The starting design was a 94-residue helical minibinder set against the Holliday junction branch migration subunit RuvA from Alphaproteobacteria.

Target sequence: MIVKLKGFVEDWFEDFVDLDVKGVVYRVFVPKKNINKVSERGSLVTFFIFEILKESERLFFGFLNKNDRELFSDLLKVQGVGGKMALNIMSSLDSQVIKQSIISKNQDVFSSVTGVGAKLAVRIVNELSEKIKKKRRQFKGYFQFFQNNF

Starting binder sequence: SEEDDEGLTKEEKIRKLEREYMMRLIIKKFGGGNPSEDSPESPDELKEIFTLFEKGEISEDEYLEILDNLSEDVLDEIEEEMKELKEKIKELKS

The predicted pose of the binder on its target:
Amino acid sequence: MIVKLKGFVEDWFEDFVDLDVKGVVYRVFVPKKNINKVSERGSLVTFFIFEILKESERLFFGFLNKNDRELFSDLLKVQGVGGKMALNIMSSLDSQVIKQSIISKNQDVFSSVTGVGAKLAVRIVNELSEKIKKKRRQFKGYFQFFQNNF
Amino acid sequence: SEEDDEGLTKEEKIRKLEREYMMRLIIKKFGGGNPSEDSPESPDELKEIFTLFEKGEISEDEYLEILDNLSEDVLDEIEEEMKELKEKIKELKS
């Protein structure tokens, strides 16, 4: 399983970068808003990779930080959200907007994305809010231990 | 050999160091992944922010966002300080 690629930008297009990693060129699909951050031939870039195997094809989805790769992975867990849809959501909305909308259960933000209907928007919010609640519970447990012992 | 903290017992010294270690463990456990240019860049800044959080002056969500934005460089400094603290605790307990 490939989880990170570091290499030099060989070429780029609307939603992918061809990344040269020691002579092997990988096509990495990225949110469209990230293309401008890496659109310089020969620049050194590190992508955090999410790999999808689809009918004998390996697709690499790439992100500039681990949290965005995790967010992509979480979006994929929602029924009705595939790799293309998840990438479209992350191309249309900033990651902070996505996270805040899930926390506040604001499905209208997601339904504003082309291809995301009202039912899918509600599903995204409902299914992803539990993961955010889990992180908060874990943190609260660590901090409560700290307060009780220190 | 026992003069660094006048007025503290050996047990009190260990607890003080364990507190410093635990604070850094929380930062390391929940920090990083979405670095920001405006994020705290030193362990001293992180200690101040943790104190504000302890006092309730920063919400849980605000604190987690600050941690999320920490750079790998700052987290590496935190980890190095954790190693130093663990060695000091080990020496006092032996």

The binder's first three helices gathered around an aromatic stretch at the target's C-terminal end: F139, Y142, F143, F145, F146 and F150. The loop after helix 1 reached target N65, K66 and N67, while acidic residues on helix 3 paired with target K99, K135 and R136. All structures here were modeled, and all binding outcomes were predictions rather than measurements.

## Mutant 1: R15K/R19K

With the starting design as the parent sequence, R15K/R19K kept predicted affinity near baseline. On helix 1, K19 lay against target F146 and F150 as arginine had, and K15 settled onto F150. Both swaps preserved a long, positive side chain, and neither was carried forward.

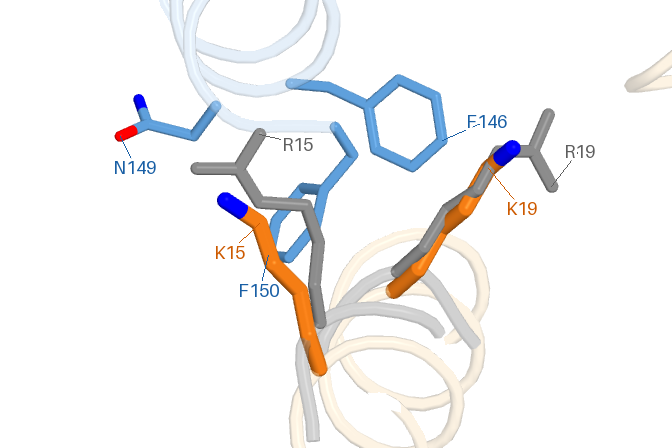
R15K and R19K beside target F146, N149 and F150, with old side chains gray, new ones orange and target residues blue. Dashes in these pictures mark polar contacts in a single prediction; the text counts only contacts that most of the models share.

## Mutant 2: E54D/E65S

For E54D/E65S, the computed binding call was essentially unchanged, so the parent sequence stayed. The shorter D54 on helix 2 kept target F143 but traded F146 for a hydrogen bond to Q147. On helix 3, S65 gave up the bond to target Q96, which appeared dispensable.

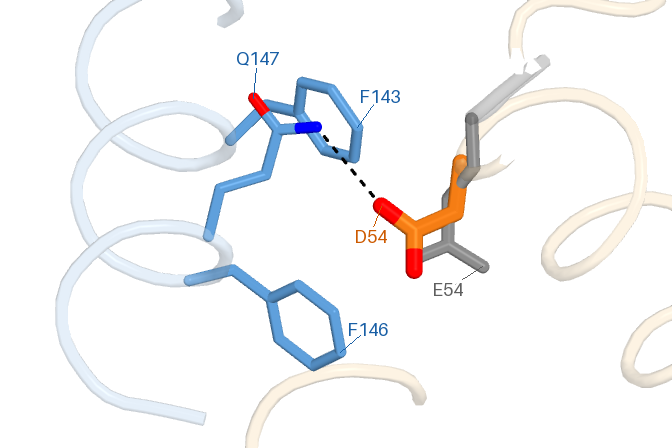
E54D with target F143, F146 and Q147.

## Mutant 3: R19K/N34E

In the R19K/N34E mutant, predicted recognition of the target was better, and both changes entered the parent sequence. Loop residue 34 left target N65 and N67 to form a salt bridge with K37. Since binder K19 retained arginine's contacts, the new charge pair was the likelier cause, though it was never tested alone.

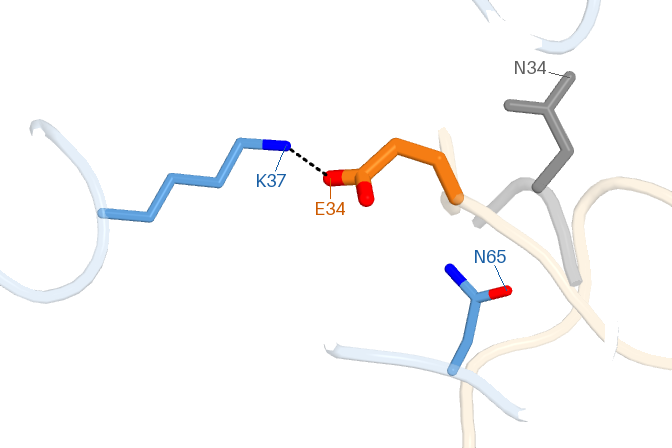
N34E with target K37 and N65, the old binder laid onto the new pose.

## Mutant 4: K29I/F30A

The K29I/F30A binder was predicted to bind far more weakly than the parent sequence. At the end of helix 1, I29 still met target Y142. Binder F30, however, had nestled among target K135, Q138, F139 and Y142, and alanine reached only F139 of those four. Removing the ring probably left a hollow.

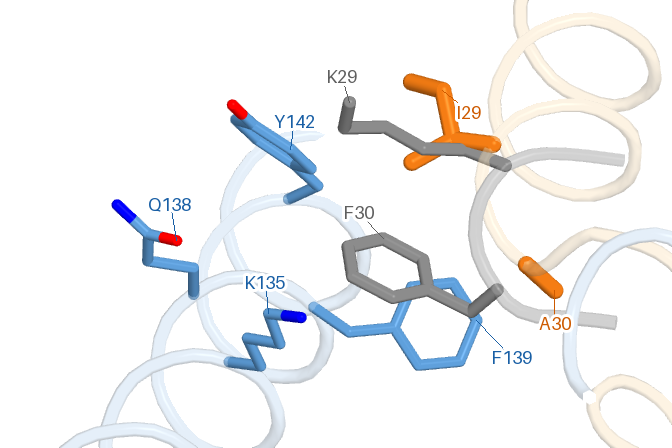
K29I and F30A with target K135, Q138, F139 and Y142.

## Mutant 5: S36T/F53L

Carrying S36T/F53L, the binder outperformed the parent sequence in modeled binding and replaced it. L53 on helix 2 touched target F139 and F143, as phenylalanine had, and loop position 36 still had no lasting contact. The benefit may have been indirect, as binder M23 gained target F146 and binder E60 gained target F143.

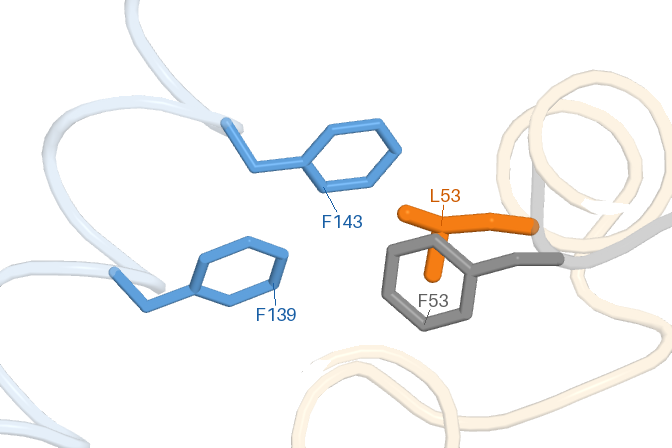
F53L with target F139 and F143.

## Mutant 6: E18L/E34G

Against this parent sequence, E18L/E34G sharply lowered predicted affinity. E18 on helix 1 had rested on target F150, and E34 had paired with target K37. Glycine cannot make that salt bridge and may have loosened the loop, but the mutant could not be placed reliably, leaving the cause uncertain.

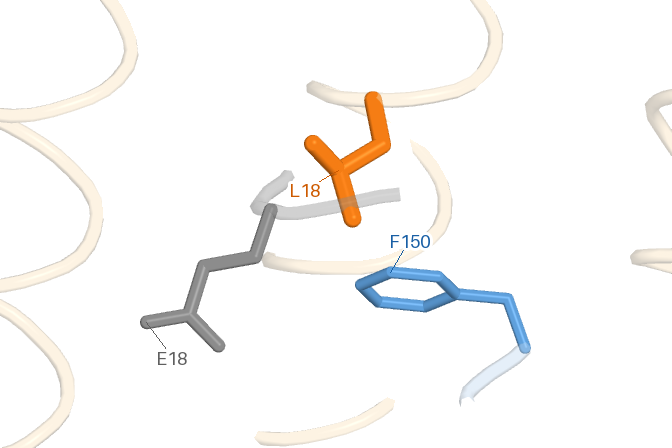
E18L with target F150, the mutant laid onto the parent's pose.

## Mutant 7: E18F/L75Q

For E18F/L75Q, computed binding was greatly weakened, again without a trustworthy pose. L75 on helix 4 had only grazed target K66. This mutant and the previous one both put a hydrophobic residue at binder position 18, hinting that its glutamate mattered, although neither isolated it.

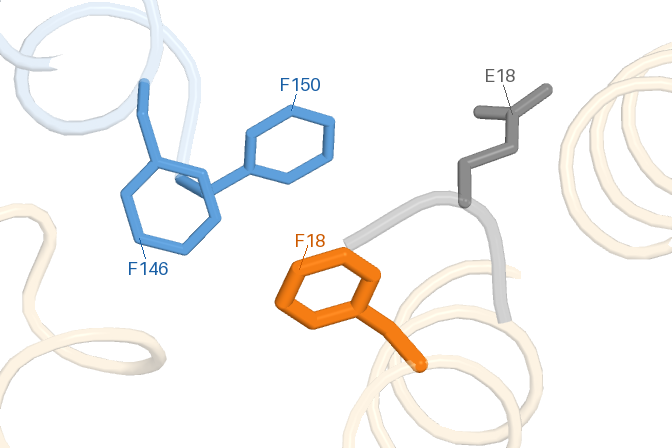
E18F with target F146 and F150, the mutant laid onto the parent's pose.

## Mutant 8: E60F/Y63L

In the E60F/Y63L mutant, predicted recognition was poorer. Both helix 3 positions kept their partners, with F60 adding target K140 and L63 adding target F143. Elsewhere, binder E18, M22 and F50 lost target F150, F145 and F146, respectively. Extra packing on one side seemed to come at the other's expense.

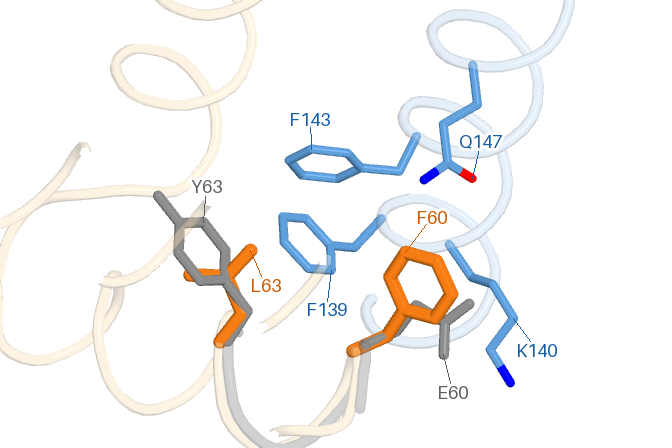
E60F and Y63L with target F139, K140, F143 and Q147.

## Mutant 9: R15N/I26K/E60W/D61E

The R15N/I26K/E60W/D61E binder was expected to bind much more weakly than the parent sequence. K26 brought a charge into the aromatic patch and lost target F146, plausibly a costly exchange. N15 dropped a hydrogen bond to the backbone of target N149, and E61 lost the salt bridge to target R136. W60 added contact with target K140.

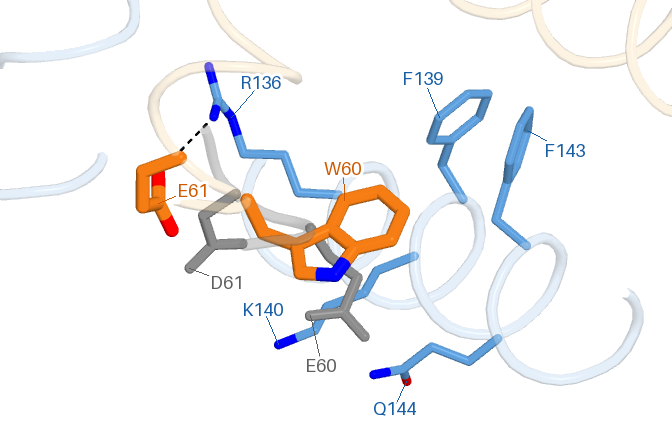
E60W and D61E with target R136, F139, K140 and F143.

## Mutant 10: R15K/L25Y/F50W/E87K

With R15K/L25Y/F50W/E87K, the binder surpassed the parent sequence in predicted binding, and all four changes were kept. Y25 on helix 1 reached target Y142, where leucine had made no stable contact. W50 on helix 2 offered a broader ring to target F143 and F146, and K15 added target F150 while still bonding to N149. K87 stayed off the interface. Fuller coverage of the aromatic stretch likely helped, but no single change could be credited.

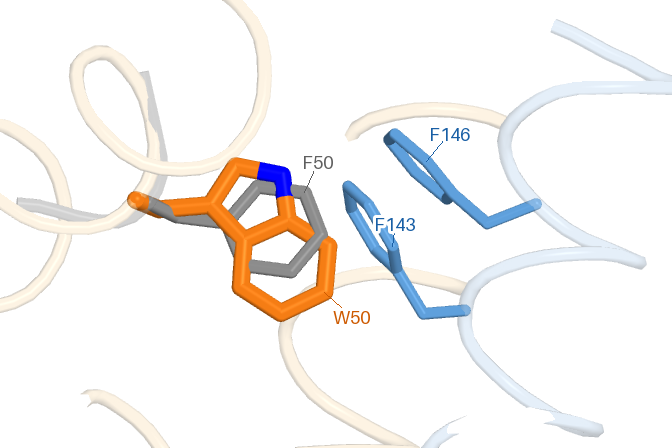
F50W with target F143 and F146.

## Mutant 11: E18W/M22F/K29Q/G32R

Relative to the new parent sequence, E18W/M22F/K29Q/G32R lowered computed affinity steeply. W18 and F22 kept the existing contacts, while Q29 nearly lost target Y142. In the loop, R32 exchanged glycine's backbone hydrogen bonds with target N67 for a salt bridge to E70, close to the like charge of K135. Binder K28 and F30 lost backbone bonds too.

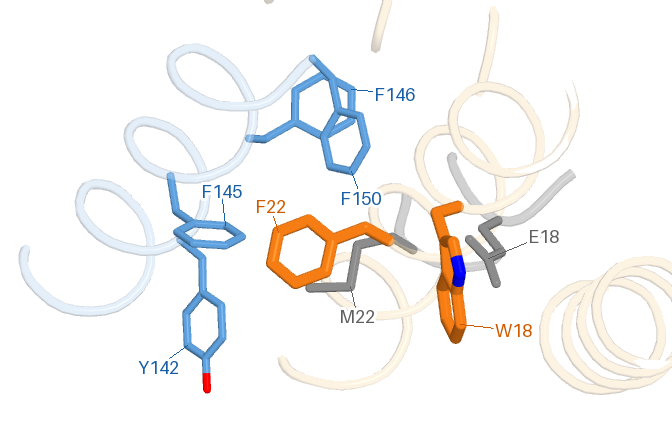
E18W and M22F with target Y142, F145, F146 and F150.

## Mutant 12: G32K/W50Y

For G32K/W50Y, the predicted binding call was far weaker. K32 behaved like the arginine, leaving target N67 to sit by E70 and K135, and binder K28, F30 and G31 lost backbone bonds. Y50 also let go of target F146. The repeated pattern suggested that glycine allowed a loop shape that a new salt bridge could not make up for.

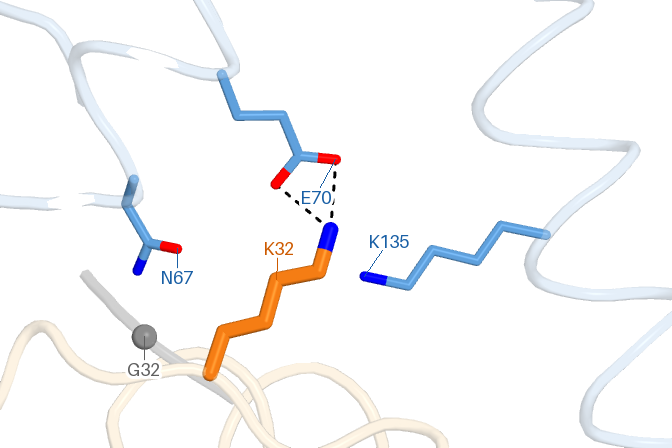
G32K with target N67, E70 and K135.

## Mutant 13: K15H/E54Q

In the K15H/E54Q mutant, modeled recognition was intact but no better, so neither change was kept. H15 preserved lysine's contacts with target N149 and F150. Q54, like the earlier aspartate, traded target F146 for a hydrogen bond to Q147, suggesting that this position did not need a charge.

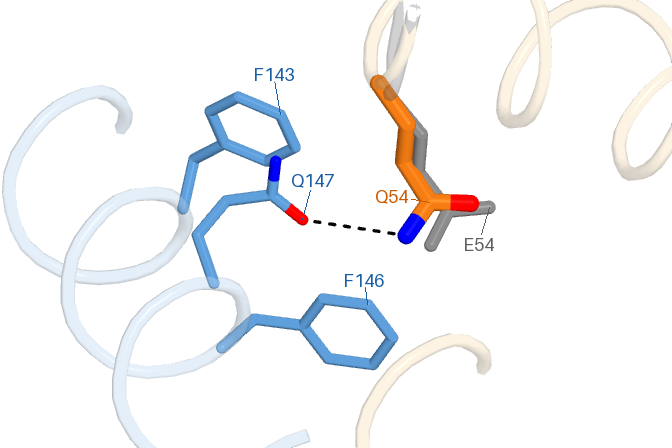
E54Q with target F143, F146 and Q147.

## Mutant 14: K15I/K29L/D61E/D68W

The K15I/K29L/D61E/D68W binder was predicted to bind about as strongly as the parent sequence, which was retained. I15 and L29 still lay against target F150 and Y142, respectively. E61 and W68 surrendered their positions' salt bridges but leaned on target R136 and K99. Packing may have compensated, or those charge pairs contributed little.

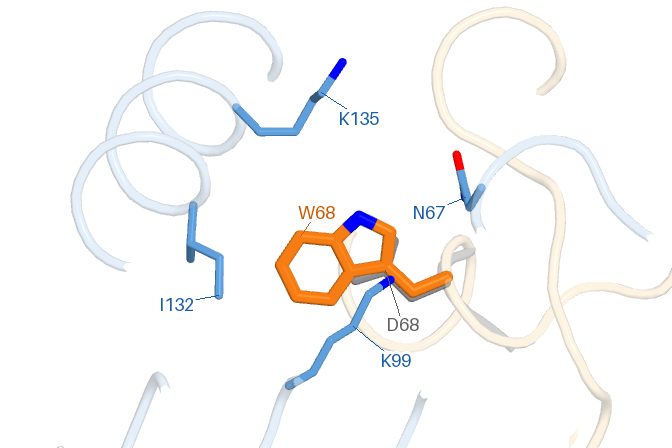
D68W with target N67, K99, I132 and K135.

## Mutant 15: K19R/K29D/W50F/L64I

Carrying K19R/K29D/W50F/L64I, the binder fell far short of the parent sequence in computed binding. The reversions at 19 and 50 kept the same partners. The short, charged D29 only brushed target Y142, perhaps missing lysine's long carbon chain. On helix 3, I64 held target R136 and F139 but lost K135, and the loop's G32 lost its bond to the backbone of target N67.

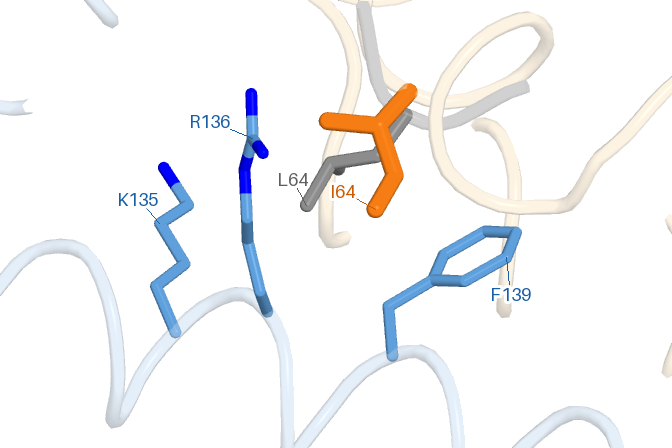
L64I with target K135, R136 and F139.

## Mutant 16: K19Q/D61H/Y63W/D68S

With the parent sequence as the baseline, K19Q/D61H/Y63W/D68S greatly reduced predicted affinity. Q19 and W63 kept their neighbors, H61 replaced salt bridges with a hydrogen bond to target R136, and S68 scarcely reached the target. Because mutant 14 had tolerated losing the same bridges, the withdrawal of binder M23 and I26 from target F146 may have mattered more.

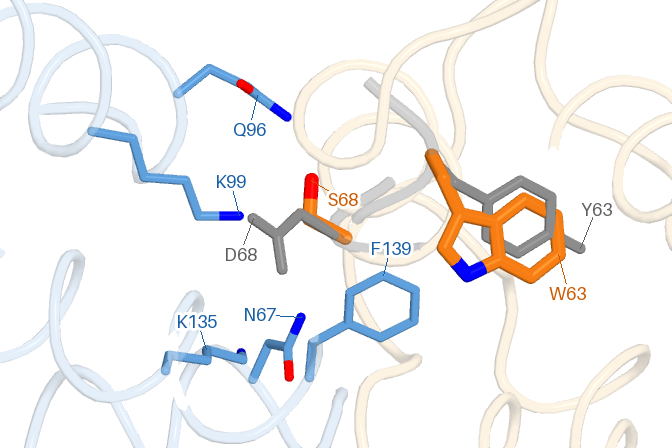
Y63W and D68S with target N67, Q96, K99, K135 and F139.

## The final design

Mutant 10 was the best overall, with far better predicted binding than the start. It had accumulated R15K/R19K/L25Y/N34E/S36T/F50W/F53L/E87K, and its interface was modeled with confidence.

Final binder sequence: SEEDDEGLTKEEKIKKLEKEYMMRYIIKKFGGGEPTEDSPESPDELKEIWTLLEKGEISEDEYLEILDNLSEDVLDEIEEEMKELKKKIKELKS

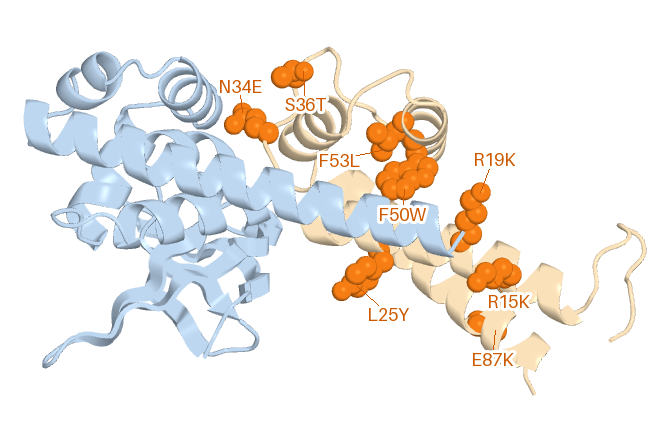
The final complex, with the target pale blue, the binder pale orange and side chains that differ from the start as orange spheres.

The predictions favored broad nonpolar coverage of the target's aromatic stretch from F139 to F150. Binder M22, M23, I26, L53, L64 and L67 supplied aliphatic surface, Y25, F30, W50 and Y63 supplied rings, and K19 and K29 lent their long carbon chains. At the second site, they favored a glycine-rich binder loop bonding through its backbone to target K66 and N67, with an acidic residue at 34 facing target K37.

Binder positions 15 and 54 accepted several side chains, and the salt bridges from 61 and 68 were replaceable in one combination. Although the evidence came from combined changes, the predictions argued against shrinking F30, putting a charge at 26, placing a shorter polar residue at 29, making E18 hydrophobic, or replacing G32 with a long, positive side chain.